Substitutions in a minibinder against a glutaredoxin domain-containing protein

The target was a glutaredoxin domain-containing protein from Chlamydomonadales.

Target sequence: MALRQALPRQARPAQTRTLAAPALRQPVRSRQAAVRVKAVAEMSPDLKQSIDELINANKIVVFMKGTRQFPQCGFSNTVVQILNVMEVPYETVNILADDRLRSGMKEYSQWPTFPQVYINGEFFGGCDIMIETYQSGELKEQLEIALNS

Starting binder sequence: SLTPAEERRGFRVFAAGRRRLVENMLRRLAAAGEDTPKVRRIRELYEEALRLVSEIEDLLENADFEDPAVRERIAEKFARILELYREIQELEEQ

Folding the sequences together gives this model.
Amino acid sequence: MALRQALPRQARPAQTRTLAAPALRQPVRSRQAAVRVKAVAEMSPDLKQSIDELINANKIVVFMKGTRQFPQCGFSNTVVQILNVMEVPYETVNILADDRLRSGMKEYSQWPTFPQVYINGEFFGGCDIMIETYQSGELKEQLEIALNS
Amino acid sequence: SLTPAEERRGFRVFAAGRRRLVENMLRRLAAAGEDTPKVRRIRELYEEALRLVSEIEDLLENADFEDPAVRERIAEKFARILELYREIQELEEQ
Repeated sequence: MALRQALPRQARPAQTRTLAAPALRQPVRSRQAAVRVKAVAEMSPDLKQSIDELINANKIVVFMKGTRQFPQCGFSNTVVQILNVMEVPYETVNILADDRLRSGMKEYSQWPTFPQVYINGEFFGGCDIMIETYQSGELKEQLEIALNS
Repeated sequence: SLTPAEERRGFRVFAAGRRRLVENMLRRLAAAGEDTPKVRRIRELYEEALRLVSEIEDLLENADFEDPAVRERIAEKFARILELYREIQELEEQ
């Protein structure tokens, strides 16, 4: 919020956030062997379907550590504060309540950290992108489009 | 883009939310009663974040928000809090 960011848009699927974005970077790298074994173990078709349904049934969904009332990390807290200031309806999912969900969302989004924000069924970004687009006004435009579609 | 009034209100909301988060996490650390070097370091980082929140609140209440230098000082303190969150996250992942 107080931090200005330059261009968050193309960084959503990639990683390599570093600086003013506190480098919520755990490189989105999975070990090859683990990937072979785990693509089967980490993301069940039922879990994927549940995630698909949730993010498509709600305009704005935040996968976060903790709940909107009691966030459990500063980054998750920052995202919900931005949404609260913007006075838009949103849903939250506490990924600390379900280890399968936590692991699955990393694969689903191809992004290793939380929070993860979905707008109109598409991954929008994490804390850094939310700060940057809030400050630039881009977030307001994106949310107006989503809520009016 | 945000008007000055919208920006100041946002900063107040952001500071208040950070205060609530940090106070809750400190309370949880105290209730858990664990006293390892890692937990002590995390507590220290949250305590520093709380001090920074108080400094931001003071600037918002007592300084001239129209002064760009005041806004810059507030922004620097928010940035420092984000750095503290990053250090906490790294410790929790060890």

All structures and changes in binding described here were predicted, not measured.

Against the target, F11L/R28F/L82I/Q89L made for a far worse predicted binder than the starting design. On the binder's first helix, L11 kept contact with target A2 and added L3, while F28 found no steady partner. On the third helix, I82 left target F75 for L7 and P8, and L89 only grazed K65 and F75. Weaker coverage of the F75 ring may have contributed.

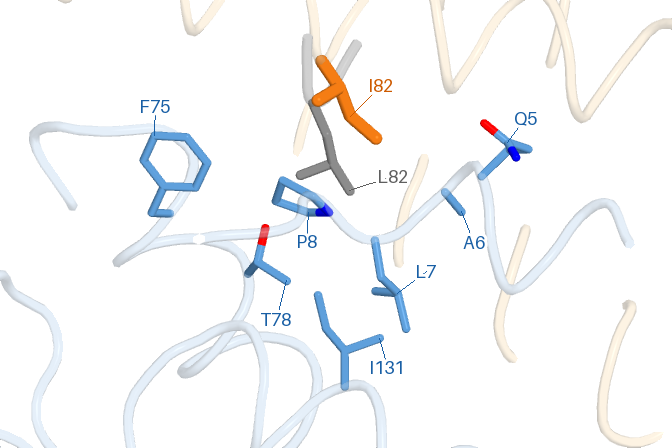
L82I is shown near target L7, P8 and F75, with the old side chain gray, the new one orange and target residues blue. These views use one predicted model apiece and draw its polar contacts as dashes; the text counts only contacts that most of the models share.

Versus the starting design, the F11Y/F14Q/L82D/Y85F variant was predicted to be much the weaker binder. It could not be placed reliably, so its contacts were unknown. Binder F14 had lain against target Q81, I82, V85 and Y134, and binder L82 against F75. An amide and an acid would be expected to suit these largely hydrophobic surfaces poorly.

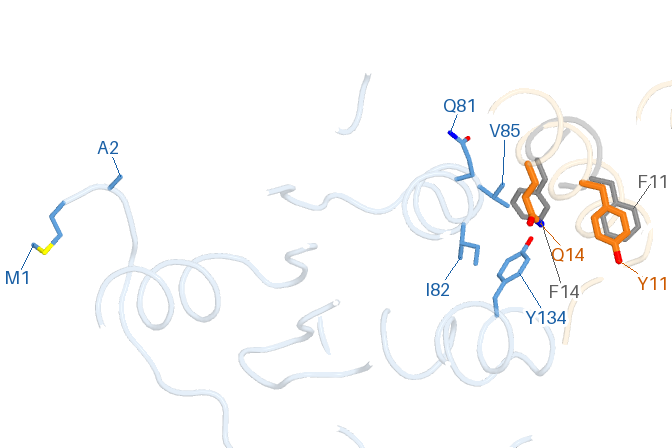
F14Q and F11Y are shown with target A2, Q81, I82, V85 and Y134.

Under F11W/F78V/L82I/Y85L, predicted binding was far worse, again without a dependable binding position. Binder F11 and, faintly, F78 had touched target A2, while L82 and Y85 had met target F75. Shrinking Y85 and moving the branch point at 82 could have spoiled the fit around that ring, but neither substitution was tested alone.

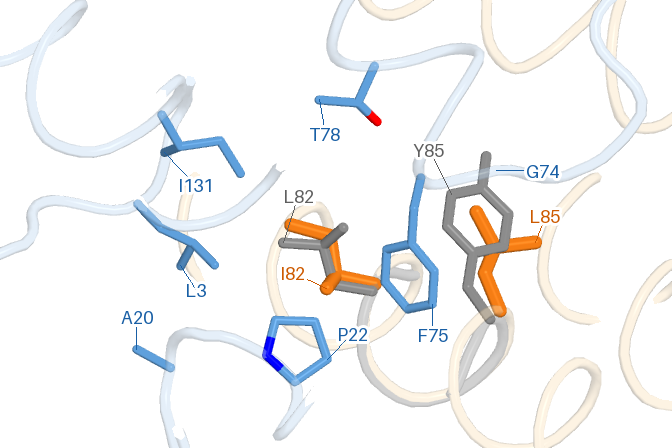
L82I and Y85L are shown near target G74 and F75, with the variant laid onto the earlier design's pose.

From what the model said, F11V/E93H likely diminished binding greatly. No trustworthy arrangement of the complex emerged. Binder E93 had no steady target contact, whereas F11 had rested on target A2, which made the short, helix-disfavoring valine the more natural suspect.

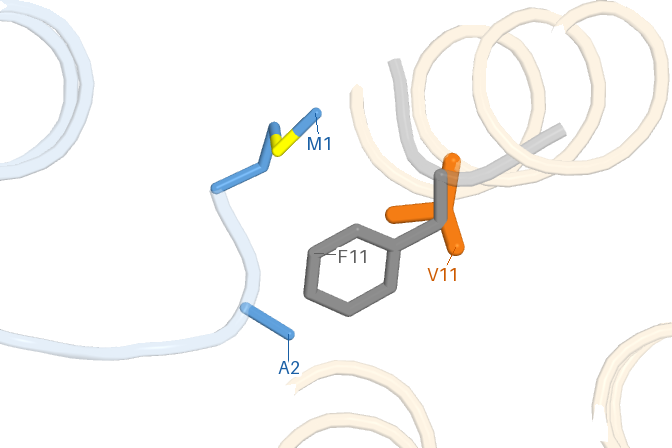
F11V is shown beside target M1 and A2, with the variant laid onto the earlier design's pose.

F14L/L21V made for a far poorer binder in the prediction, and its placement was uncertain. Both substitutions shrank side chains on the first helix. Binder F14 had covered the target patch around I82 and V85, and binder L21 had reached target P71, Q72, C73 and N77. Lost hydrophobic contact at either site could have been responsible. The starting design remained the best design so far.

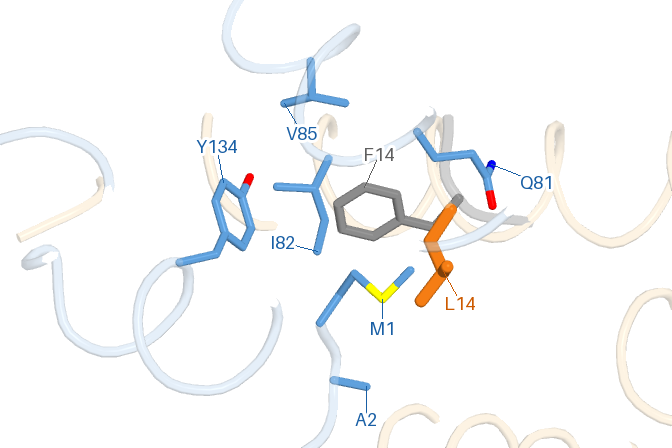
F14L is shown near target Q81, I82, V85 and Y134, with the variant laid onto the earlier design's pose.

Compared with the best design so far, G17H/R18Y/L21Y/L82F was probably a much weaker binder, by the model's estimate. Binder H17 hydrogen-bonded to target Q81, replacing the glycine's backbone bond to N77. Y18 kept the bond to target T78 but lost that to Q81, Y21 bonded to the target G74 backbone, and F82 spread over target L7, P8, F75, T78 and I131. Binder F14 lost target V85 and binder Q89 lost F75, but with so much gained, the contacts did not readily explain the drop.

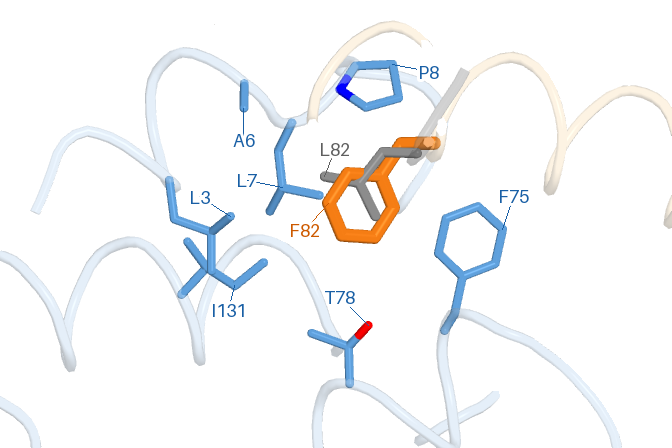
L82F is shown among target L7, P8, F75, T78 and I131.

With L21F, modelled binding was better. The phenylalanine kept the leucine's contacts with target P71, Q72, C73 and N77 and added G74, suggesting that a flat ring covered this loop and helix end more fully. Elsewhere, binder R9 gained a salt bridge to target E87, while binder G17 lost its bond to N77 and binder Q89 left F75. This variant became the best design so far.

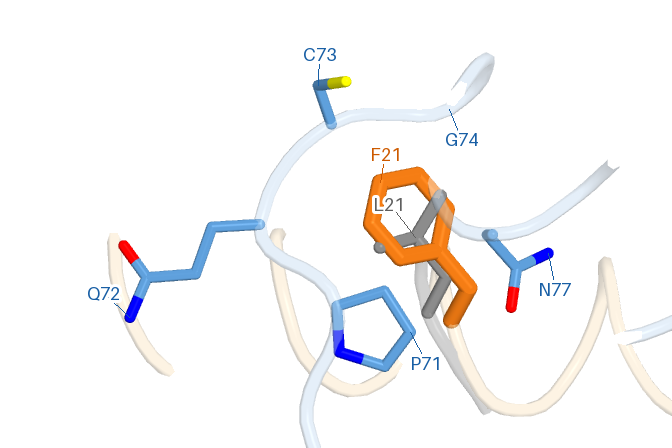
L21F is shown against target P71, Q72, C73, G74 and N77.

According to the model, R18Y/F21S likely reduced binding sharply. Binder Y18 retained the hydrogen bond to target T78 and touched N77, but S21 reached only N77, and the binder shifted on the target. Serine was probably too small to replace the ring across target P71 to G74, although the tyrosine may have shared the blame.

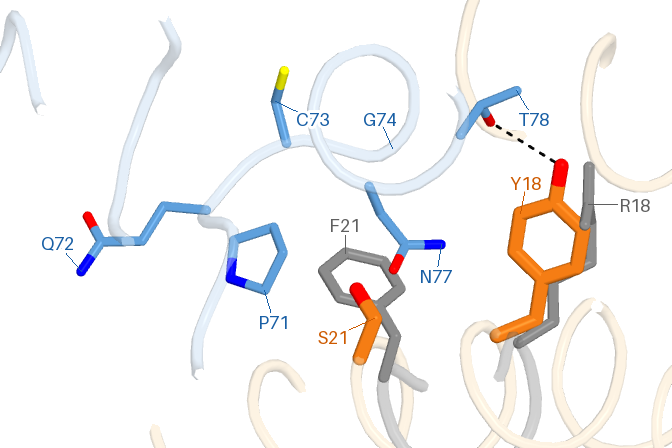
F21S and R18Y are shown with target P71 to G74, N77 and T78.

F14L/F21R/A75L/E83D made for a far worse predicted binder, with no reliable placement. On the third helix, A75 had only brushed target A2, and E83 had no steady partner. On the first, position 14 lost bulk beside target I82 and V85, and position 21 traded its ring for a flexible, charged chain. The latter plausibly suited the uncharged target P71 to G74 stretch poorly.

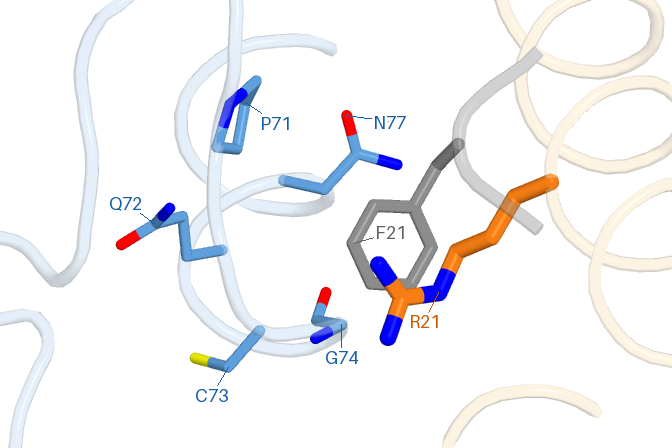
F21R is shown beside target P71 to G74 and N77.

Versus the best design so far, F14L/R18K was probably the stronger binder in the model. Binder L14 stayed against target Q81, I82 and V85 but gave up Y134, and K18 kept the hydrogen bond to target T78. The contacts offered no clear reason for the gain. Leucine was evidently acceptable at 14 here, so the earlier losses with F14L probably involved its accompanying substitutions. Both changes were carried forward.

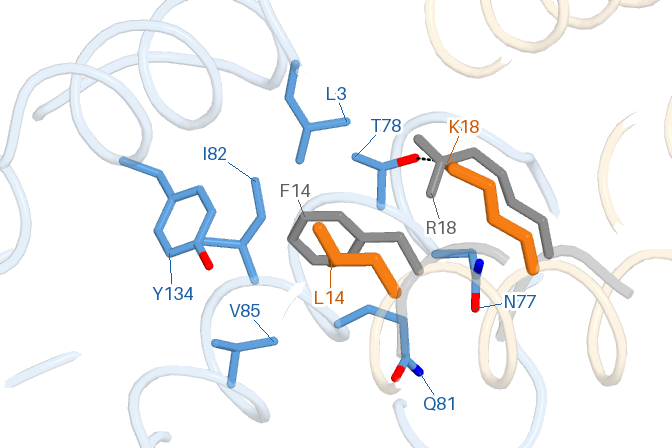
F14L and R18K are shown near target T78, Q81, I82, V85 and Y134.

Under E7A/F78I/L82M/R86M, computed binding was worse. Binder A7 lost a faint touch on target M1 and A2, I78 still met target L3, and M82 added target T78 to F75 and I131. M86 moved from target P8 to F75 and removed a positive charge near target R9, while binder G17 regained its bond to N77. These mostly benign changes did not account for the decline.

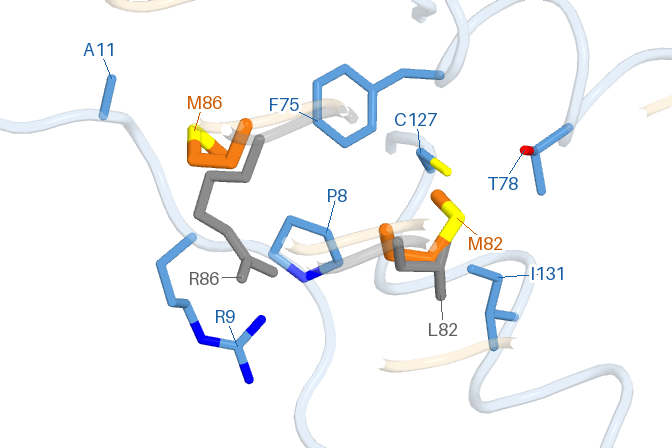
L82M and R86M are shown with target P8, R9, F75, T78 and I131.

The model indicated that V13S/L14D/Y85F/E90A likely cut binding severely, and it could not settle on a complex. Binder V13 and L14 had both lain on target V85, with L14 also meeting Q81 and I82. Serine and aspartate would be expected to pay for shedding water against that greasy patch. Binder position 85 also lost its hydroxyl beside target G74 and F75, while E90 had no steady contact to lose.

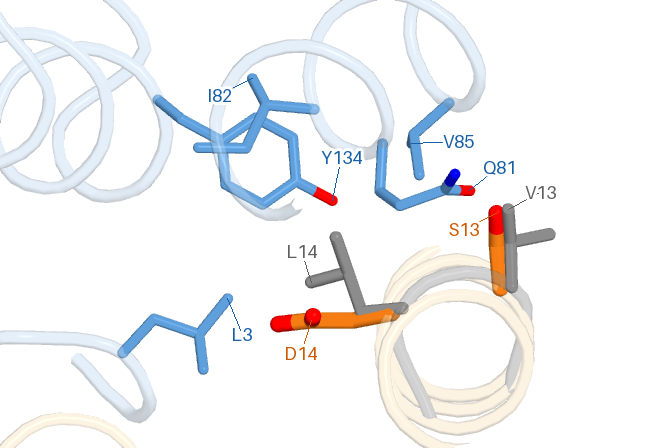
L14D and V13S are shown near target Q81, I82 and V85, with the variant laid onto the earlier design's pose.

Against the target, L14H/L82Y made for a far worse binder, as modelled. Binder H14 touched the same target Q81, I82 and V85, and Y82 kept target F75 and I131 while adding a hydrogen bond to D128. Polar groups at these hydrophobic sites may have cost more than the new bond returned, though the contacts alone showed no defect.

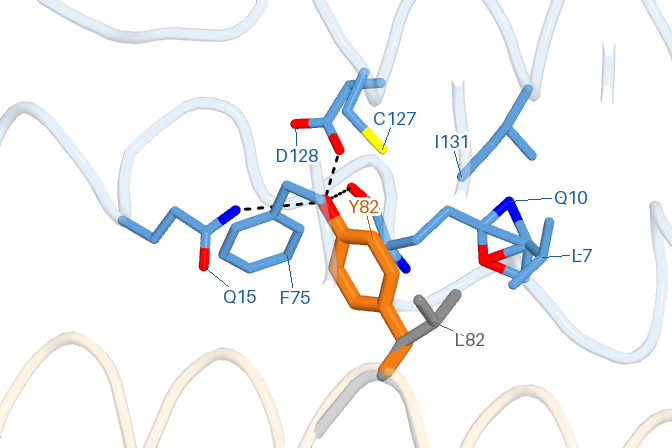
L82Y is shown near target F75, D128 and I131, with the old binder laid onto the new pose.

Relative to the best design so far, R8K/K18D/R28Q/A79V was predicted to be the stronger binder. Binder position 8 still had no steady partner. D18 hydrogen-bonded to target N77 instead of T78, Q28 turned a glancing touch on target Q72 into a hydrogen bond, and V79 reached target A6 where alanine had made no lasting contact. Pairing polar groups with target amides and adding a small hydrophobic contact could each have helped. All four substitutions were kept.

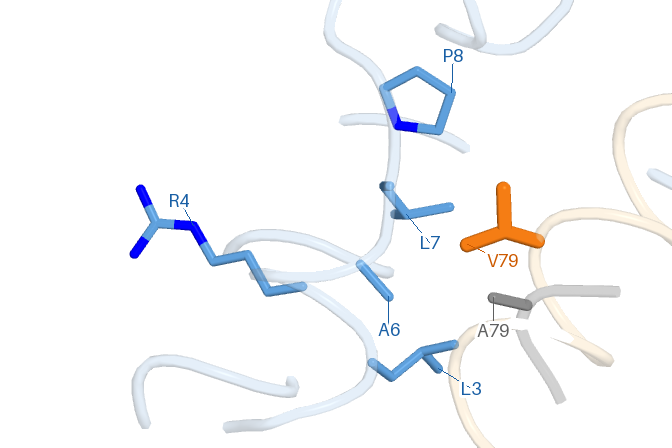
A79V is shown near target L3, A6, L7 and P8.

Under R86W, predicted binding was essentially unaffected. The binder's arginine had skimmed target Q10 and F75, whereas the tryptophan lay against P13 and F75, and binder L82 additionally touched T78. The extra contact at this apparent edge of the interface brought no clear benefit, and R86 was retained.

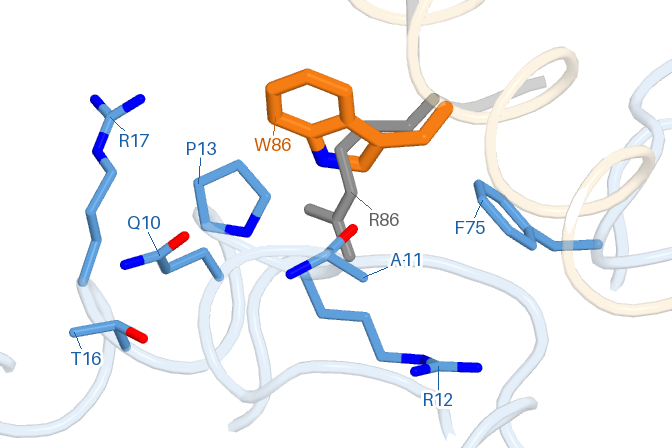
R86W is shown with target Q10, P13 and F75.

From what the model said, S1T/Q28E likely had little or no effect on binding. At the binder's N-terminus, T1 kept the backbone-to-backbone hydrogen bond with target S136, which needs no particular side chain. E28 bonded to target Q72 as the glutamine had. The binder shifted, and its E6 gained a salt bridge to target K140, without evident advantage. Neither substitution was carried forward.

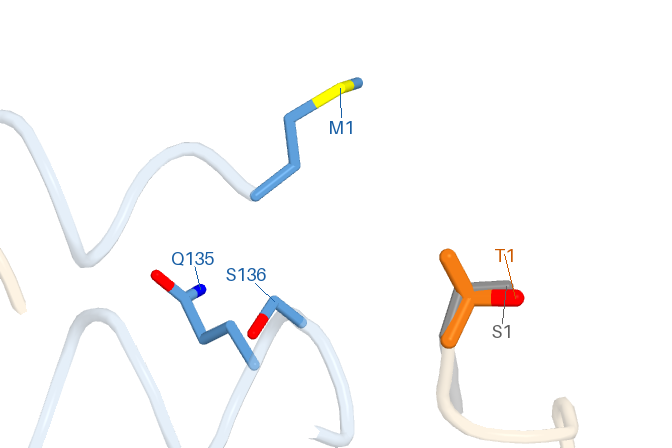
S1T is shown beside target M1, Q135 and S136.

The best design overall therefore carried R8K/F14L/R18D/L21F/R28Q/A79V relative to the start. It was predicted to bind far better than the starting design, with a confidently modelled interface.

Final binder sequence: SLTPAEEKRGFRVLAAGDRRFVENMLRQLAAAGEDTPKVRRIRELYEEALRLVSEIEDLLENADFEDPAVRERIAEKFVRILELYREIQELEEQ

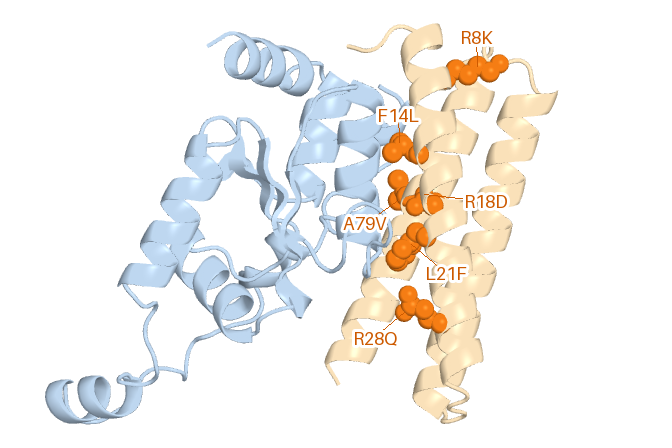
The whole final complex is shown with the target pale blue, the binder pale orange and side chains that differ from the start as orange spheres.

The predictions favored hydrophobic coverage of three parts of this target. Binder position 21 did best as phenylalanine over target P71 to G74 and N77, the only gain traced to a single substitution. Binder V13 and a leucine or phenylalanine at 14 suited the target Q81, I82 and V85 patch. Binder L82 and Y85, joined by Q89, covered target F75, with L82 also reaching I131. Small or hydrophobic side chains at binder positions 75, 78 and 79 met target A2, L3 and A6, and binder L2 met Y134.

Around these patches, the favored design used polar partners: binder D18 for target N77, Q28 for Q72 (glutamate served about as well) and R9 for E87. The predictions argued against small or charged residues at binder position 21, polar ones at 13 and 14, tyrosine at 18, and replacing F11, L82 or Y85, although all these warnings came from combined substitutions. Additional contacts or hydrogen bonds did not by themselves ensure better predicted binding.